# Trying substitutions in a minibinder against a PhnB-like protein

The target is a PhnB-like domain-containing protein from Gammaproteobacteria.

Target sequence: MLMNAYLTFDGNCEEAFRYYAEVLRGELPALMRFADAPGCEDMPADMKNRIIHVRLEVDGHVLMGSDASPQCGTYEGVKGCSITLNVDSKAEARRIFEALGKGGKVTMPLEQTFWAVLFGALEDRFGVPWLINCEKEA

Starting binder sequence: GEAEIDRLERELLEAIRRNAAPYEVAEHFRRVVRALWRAIVRLEASGDDSRAARELAERHARRAQPLIIAFFLFADDNAENPDMQRLLRELKAR

Computed backbone of the complex, before any changes:
């Protein structure tokens, strides 16, 4: 069994996932627009460049996403969950935390806790909440 | 109507479940997604801004999302299938 998150955005999914691939040093093996999909010939014009499906791969782990259509109602962001990154070194934890937090909001500064050498929380500029956890001294 | 969309949805999910050929699954996907989007576009073009019309359009749009996810998970599971690769290339070229 595998468990993977699927994120929904409000038109900025491509910008978000390209940034995640850069920061996390991952790949985007799938990136499809609504215009690229079967049956989408009659859809509203403002949907055509929106992302219907994207897949990010980082070290064998998978994150997926898409853009909601405006017809789905008000986009409320990612609520009630966070994506946790368990990072192997303090240097990487600091780098990733600073990068993902750029233009966003730090909700817990990246500091030592009783369980982690470094732990922090942020909401990035795309509305995605992240936890950065490093339990290794390296 | 919604009954026809229900049937088209079931046909797509059944094709995915039996791991049908990529072009067959894509045709089922095309049919249900086209029906949903045509319904939304007709509501928007009608000029009906009632709450009922907006809620119906929203319901169709929300219904499309899990079907889109199902199709692209099928495509990801078949990423090494030459017919799937060819299908995705043809879609991007149009």
């Amino acid at each position: 069994m595998l468990m993977n998150a699927y994120l929904t955005f409000d038109g900025n999914c491509e910008e978000a996932f390209r940034y995640y691939a850069e920061v996390l040093r991952g790949e985007l093996p799938a990136l499809m627009r609504f215009a690229d999909a079967p049956g989408c010939e009659d859809m509203p014009a403002d949907m055509k460049n929106r992302i219907i499906h994207v897949r990010l791969e980082v070290d064998g782990h998978v994150l997926m996403g898409s853009d909601a259509s405006p017809q789905c109602g008000t986009y409320e962001g990612v609520k009630g969950c966070s994506i946790t990154l368990n990072v192997d070194s303090k240097a990487e934890a600091r780098r990733i935390f600073e990068a993902l937090g750029k233009g966003g909001k730090v909700t817990m500064p990246l500091e030592q806790t009783f369980w982690a050498v470094l732990f922090g929380a942020l909401e990035d500029r795309f509305g995605v909440p992240w936890l950065i956890n490093c339990e290794k001294e390296a | 109507g919604e009954a026809e969309i229900d049937r088209l949805e079931r046909e797509l999910l059944e094709a995915i479940r039996r791991n049908a050929a990529p072009y067959e699954v894509a045709e089922h996907f095309r049919r249900v997604v086209r029906a949903l989007w045509r319904a939304i576009v007709r509501l928007e073009a009608s000029g009906d801004d009632s709450r009922a019309a907006r809620e119906l359009a929203e319901r169709h749009a929300r219904r499309a999302q899990p079907l889109i996810i199902a199709f692209f998970l099928f495509a990801d599971d078949n990423a090494e299938n030459p017919d799937m690769q060819r299908l995705l290339r043809e879609l991007k070229a149009r």

All structures and binding changes here are computed from modelled interfaces, not measured.

## 1. F71->I

In the starting design, our first parent sequence, F71 on binder helix 3 rests against P38 in a target loop. Is the F71->I mutant predicted to hold the target more firmly than the parent sequence does?

No, far less firmly, and the parent sequence stays. The mutant cannot be placed on the target reliably, so its contacts are unknown. Aromatic rings stack well on proline, and isoleucine, though hydrophobic, probably cannot replace that flat face.

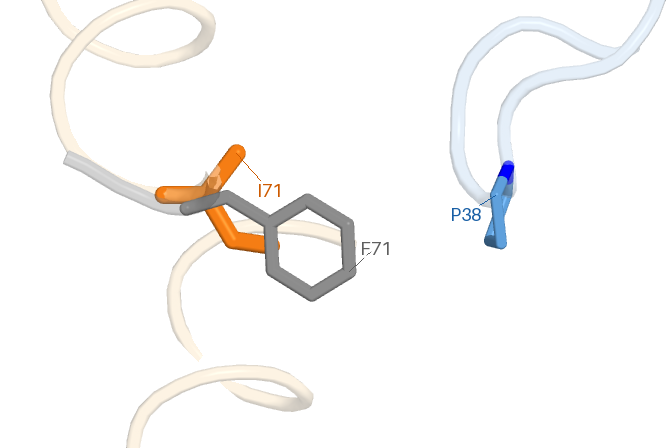
F71->I beside target P38, with the old side chain in gray, the new one in orange and target residues in blue. Each close-up shows one of several predicted models, with close polar atoms joined by dashes; some don't hold up in repeat predictions, and the text doesn't count them.

## 2. R94->L

The binder's last residue, R94, hydrogen bonds to the backbone of target A37 and forms a salt bridge with target E41. How would you characterise the effect of R94->L on the modelled bound state?

It is destabilised, and the substitution is dropped. L94 makes no lasting contact, and binder W37 also loses touch with target M47. Leucine has neither a charge nor a side-chain hydrogen bond donor, which likely leaves it little to offer this polar spot.

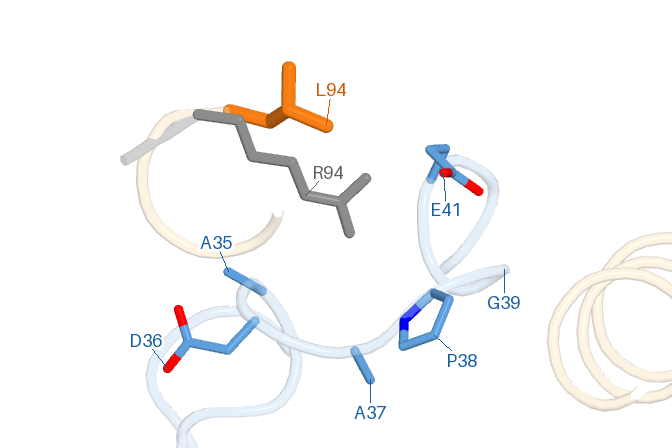
R94->L near the target loop that includes A37 and E41.

## 3. K92->Q

K92, on binder helix 4, hydrogen bonds to the backbone of target L31 and lies against target M32 and D36. Is the K92->Q mutant a stronger or a weaker predicted binder than the parent sequence?

Neither: it is about equivalent, so K92 stays. Glutamine reproduces these contacts, although binder V33 slips off target G39. A long, neutral hydrogen bond donor appears to serve as well as a positive one.

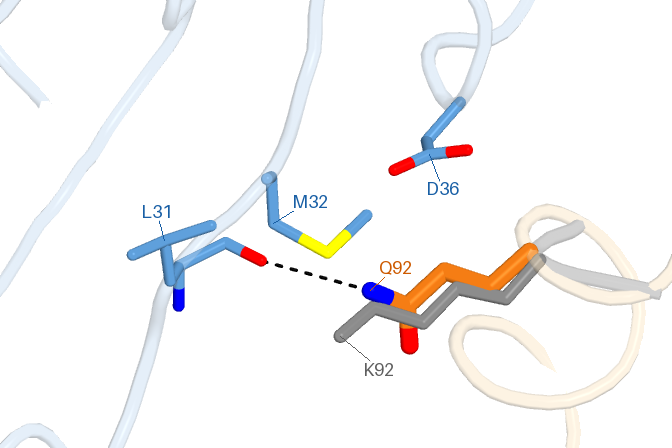
K92->Q with target L31, M32 and D36.

## 4. F72->L

F72, on binder helix 3, sits against the target's strand residues M32, I52 and H53. Does F72->L leave the predicted affinity intact?

No, it drops steeply, and F72 is kept. The model finds no dependable binding arrangement for the mutant. Leucine is smaller and not aromatic, so it plausibly fails to cover a patch that the phenyl ring spans.

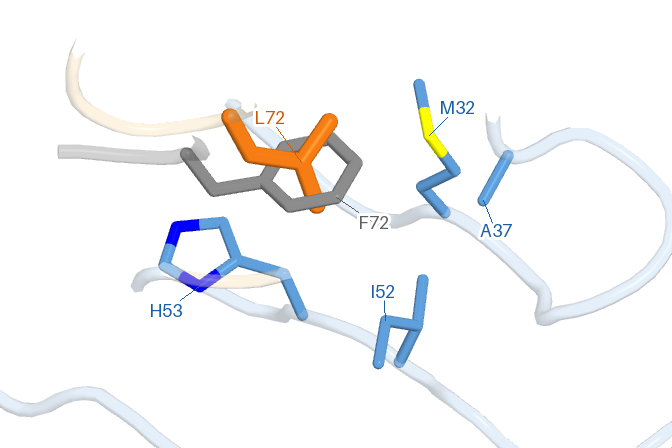
F72->L with target M32, A37, I52 and H53.

## 5. E44->L

E44, on binder helix 2, only grazes target P44 and Q71. Does the E44->L mutant retain, exceed or fall short of the parent sequence's predicted binding?

It retains it, and the parent sequence is unchanged. L44 skims the same residues just as lightly. The position seems too peripheral for a hydrophobic side chain to bury useful surface.

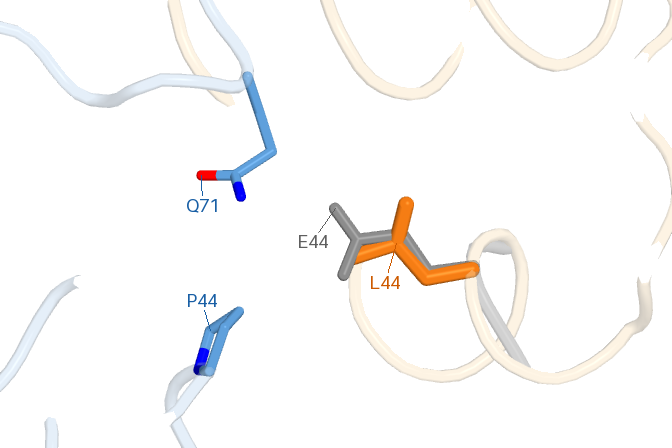
E44->L near target P44 and Q71.

## 6. I40->V

I40, on binder helix 2, leans on target Q71. True or false: the I40->V mutant is predicted to bind less tightly than the parent sequence?

False: binding is roughly equal, and I40 stays. Valine, one carbon smaller, still reaches Q71. Elsewhere, binder Q65 picks up target F34, I52 and the backbone of D67, while binder F29 and L73 lose target P38 and M64, respectively. These shifts may offset one another.

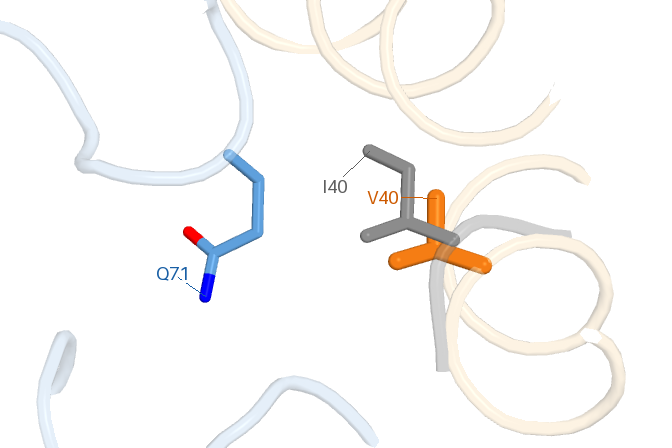
I40->V beside target Q71.

## 7. Q65->T

Q65, on binder helix 3, hydrogen bonds to target T8. Would you expect Q65->T to give a firmer hold on the target?

No, the modelled hold is about as firm as before, and Q65 remains. The shorter threonine has no consistent partner on the target. Since losing the bond to T8 makes little difference, it is probably worth little more than the bonds both groups could make with water.

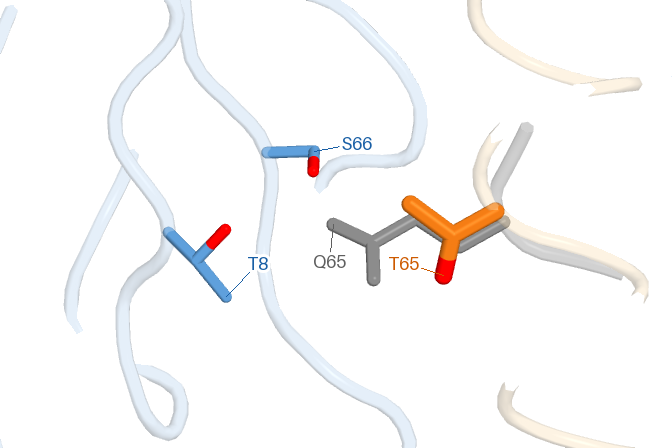
Q65->T with target T8 and S66.

## 8. I68->L

I68, on binder helix 3, contacts target I52. What does I68->L do to the modelled bound state?

It stabilises it, and this mutant becomes the parent sequence. L68 keeps I52 and also reaches target F34, A37 and C40. Binder Q65 gains contact with target I52 and hydrogen bonds to the backbone of target D67 and S69.

Leucine has the same atoms as isoleucine but branches farther from the backbone. That likely carries its bulk deeper into this hydrophobic patch, and it also tends to suit a helix better.

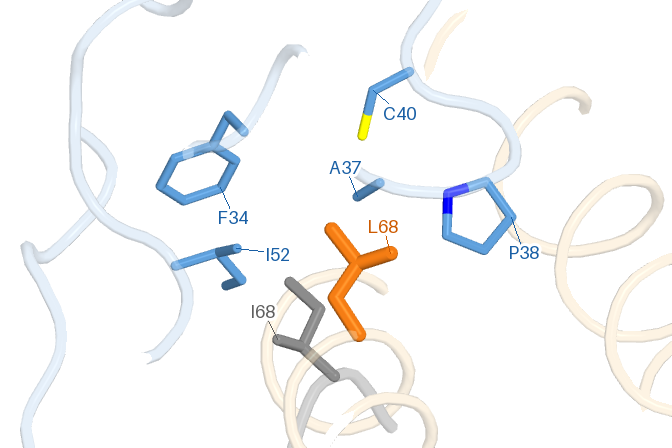
I68->L with target F34, A37, P38, C40 and I52.

## 9. W37->G

In the new parent sequence, W37 on binder helix 2 spreads across target C40, M43, P44, M47 and Q71. Which better describes the W37->G mutant, a stronger predicted binder or a weaker one?

A weaker one, so W37 is kept. G37 merely brushes target D42 and M43, and binder R34 loses target G39. New contacts from binder Q65 to target F34 and from binder I69 to target I52 do not make up the difference. Removing the indole probably uncovers a methionine-rich surface, and glycine may also loosen the helix.

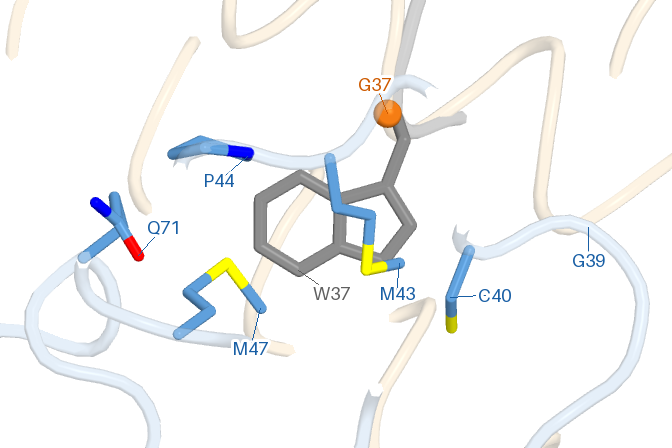
W37->G with target G39, C40, M43, P44, M47 and Q71.

## 10. A93->S

A93, at the end of binder helix 4, has no regular contact with the target. Is the predicted affinity intact after A93->S?

Yes, and with nothing gained, A93 stays. Serine does not engage the target either, so its added hydroxyl presumably finds only water.

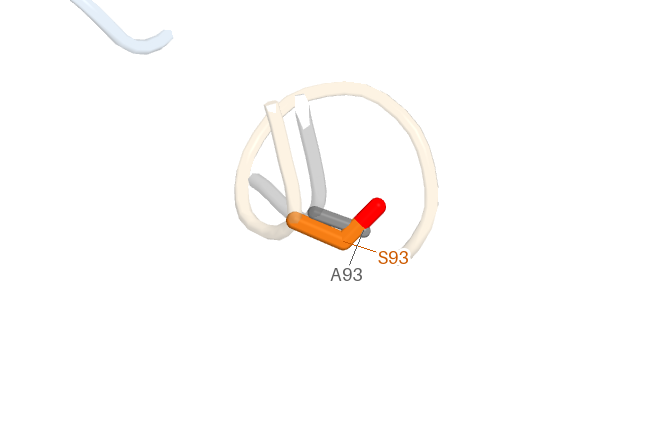
A93->S, with no target residue close enough to draw.

## 11. F71->E

Binder F71 is the helix 3 residue whose ring meets target P38. Does the F71->E mutant match, exceed or fall short of the parent sequence's predicted binding?

It falls far short and is discarded. No trustworthy placement on the target emerges. Burying a carboxylate against proline should be costly, but uncharged isoleucine also fares very poorly here. The simplest explanation for both is the loss of the aromatic ring, which may support the binder's own fold as well as the contact.

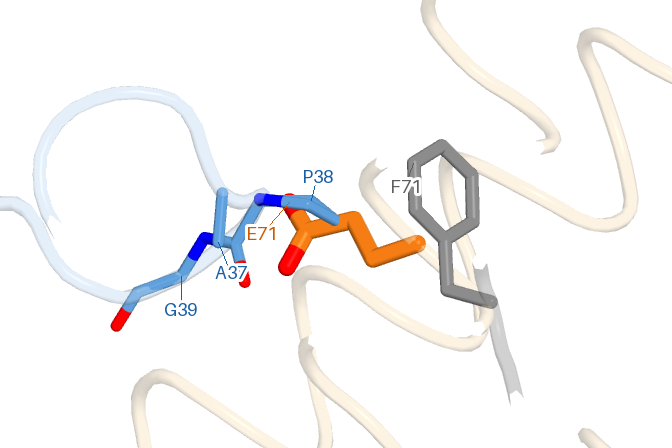
F71->E overlaid on the parent sequence's pose, with target A37, P38 and G39.

## 12. A52->E

A52, on binder helix 3, lies away from the interface. True or false: A52->E loosens binding in the model?

False: it is much the same, and the parent sequence stands. E52 also stays clear of the target. Glutamate is comfortable in helices, and its charge is probably too remote to matter.

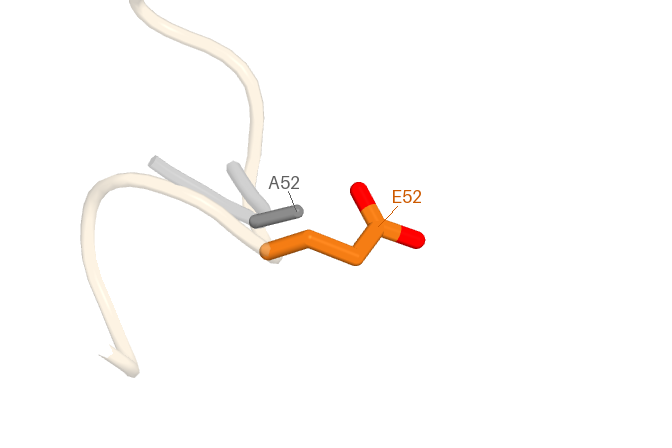
A52->E, with no target residue near enough to show.

## 13. L68->F

Binder L68, on helix 3, nestles among target F34, A37, C40 and I52. Does L68->F leave the target more firmly bound in the prediction?

No, about as firmly, so L68 is retained. F68 keeps F34 and I52 but gives up A37 and C40. Binder W37 trades target Q71 for F34, and binder Q65 loses target I52 and its bond to the backbone of D67. Leucine and phenylalanine both reach F34, which the original isoleucine does not, so that reach may matter more than extra bulk.

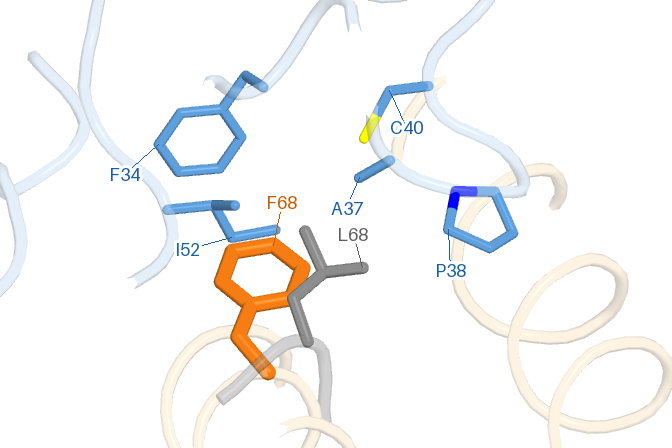
L68->F with target F34, A37, P38, C40 and I52.

## 14. R94->F

In this parent sequence, the binder's terminal R94 hydrogen bonds to the backbone of target A35 and A37 and lies against target E41 in a salt bridge. How does R94->F affect the modelled bound state?

It destabilises it, and R94 stays. Like leucine, phenylalanine finds no stable contact here. Both results suggest that arginine's charge or hydrogen bonding is what counts, though they cannot separate the two.

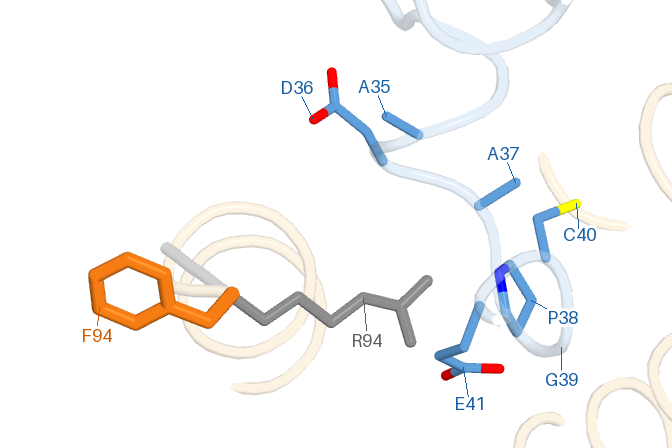
R94->F beside the target stretch from A35 to E41.

## 15. K92->E

Binder K92, on helix 4, touches target M32 and D36 and donates a hydrogen bond to the backbone of target L31. Is the K92->E mutant a stronger or a weaker predicted binder than the parent sequence?

A weaker one, and it is set aside, even though binder L68 gains contact with target P38. E92 keeps only M32. Neutral glutamine is tolerated here, so the lost positive charge is unlikely to be the cause. More probably, glutamate suffers because it cannot donate the hydrogen bond and is repelled by D36.

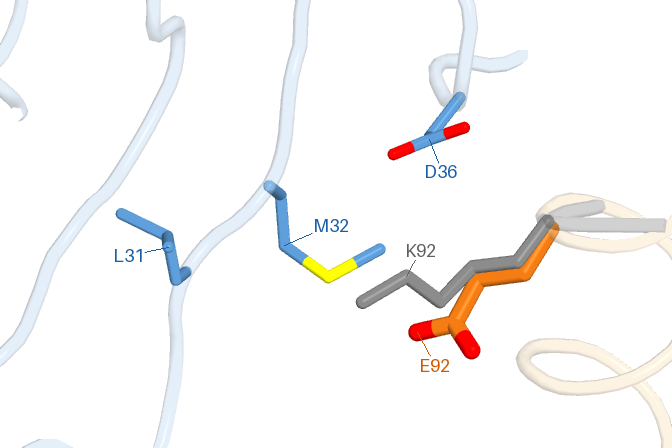
K92->E with target L31, M32 and D36.

## 16. F29->A

F29, on binder helix 2, makes only glancing contact with target P38 in this parent sequence. Does F29->A leave the predicted affinity as it is?

No, it rises, and this mutant becomes the parent sequence. A29 settles against P38, and binder Q65 gains a hydrogen bond to target S66. Meanwhile binder R34 loses target G39, binder R38 loses its salt bridge to target D42, and binder L68 loses target C40. The smaller side chain may let the loop around P38 sit closer, but these mixed changes do not clearly explain the gain.

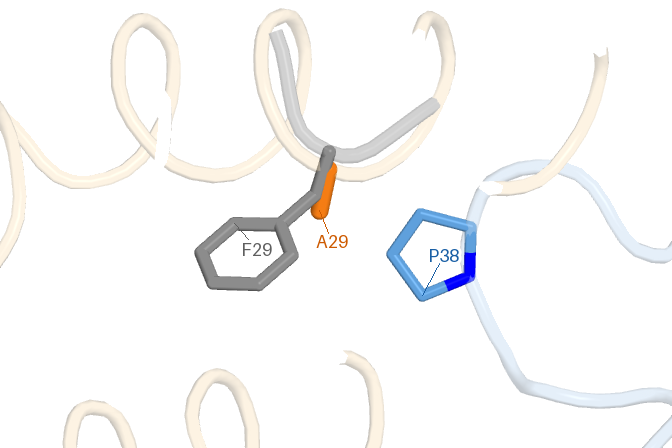
F29->A beside target P38.

## 17. A45->D

A45, on binder helix 2, makes no sustained contact with the target. Does the A45->D mutant retain, exceed or fall short of the new parent sequence's predicted binding?

It retains it, and A45 stays. D45 finds no partner on the target either. Aspartate generally suits helices less well than alanine, but any such cost is not apparent here.

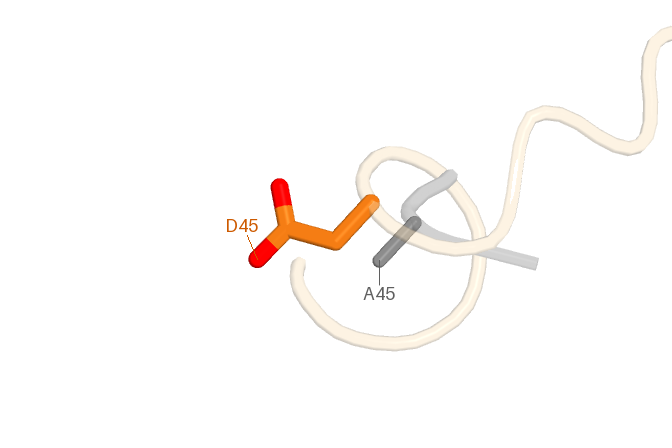
A45->D, with no target residue within drawing range.

## 18. L12->F

L12 belongs to binder helix 1, away from the target. True or false: the L12->F mutant is predicted to bind less tightly than the parent sequence?

False: the two are about level, and L12 is kept. F12 stays off the target, while binder R34 gains contact and a backbone-to-backbone hydrogen bond with target G39, plus a salt bridge with target D42. These additions bring no clear benefit, so they probably contribute little.

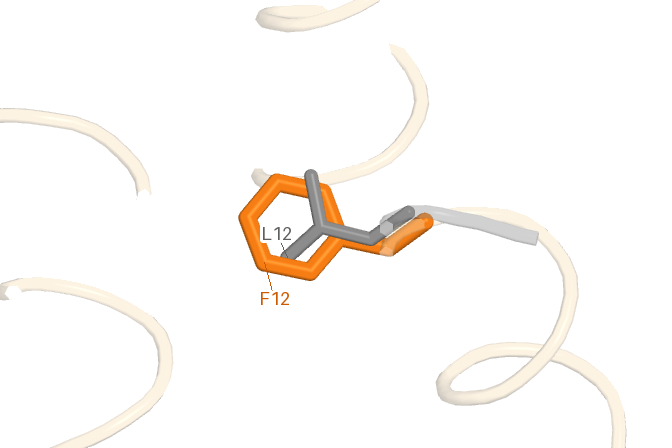
L12->F, with no target residue close enough to include.

## 19. R51->P

R51, on binder helix 3, has no persistent contact with the target. Would you expect R51->P to make the modelled hold any firmer?

No, it is essentially unchanged, and R51 stays. P51 is also out of contact, and binder R38 regains its salt bridge with target D42. Proline often disrupts helices, but this position probably lies near enough to the start of helix 3 to accept it.

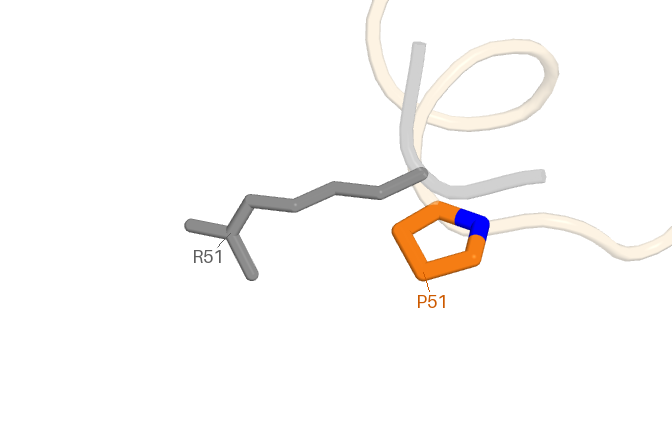
R51->P, with no target residue near enough to draw.

## The best design and what the target wants

The best design carries I68->L and F29->A. It is predicted to bind far better than the starting design, and its interface is modelled with confidence.

Final binder sequence: GEAEIDRLERELLEAIRRNAAPYEVAEHARRVVRALWRAIVRLEASGDDSRAARELAERHARRAQPLLIAFFLFADDNAENPDMQRLLRELKAR

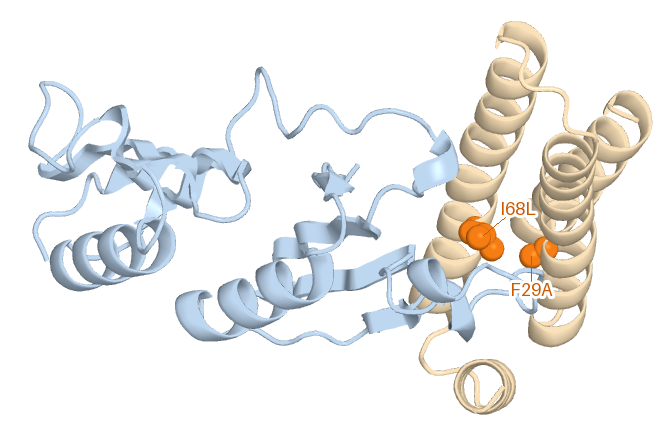
The whole final complex, with the target in pale blue, the binder in pale orange and the side chains that differ from the start as orange spheres.

The predictions favor a hydrophobic centre on binder helix 3. Keep aromatic rings at F71, against target P38, and at F72, against target M32, A37, I52 and H53. At binder position 68, leucine or phenylalanine reaches target F34 as well as I52. On binder helix 2, the model prefers the broad W37 to glycine over target M43 and M47, and alanine to phenylalanine at position 29 beside target P38.

At the binder's C-terminus, the predictions favor a long hydrogen bond donor, lysine or glutamine, at position 92, and arginine at 94. The case for R94 rests on its mutants, since it has no steady contact in the final model. Binder I69 and L73 meet target Y6 and M64, respectively, and binder D76 pairs with target H53 and R55, but these positions remain untested. The substitutions tried at binder positions 40, 44 and 65, and those away from the interface, make little predicted difference.

The changes the predictions disfavor are removing the rings at binder positions 37, 71 or 72, putting a negative charge at 92 beside target D36, and replacing R94 with a hydrophobic residue.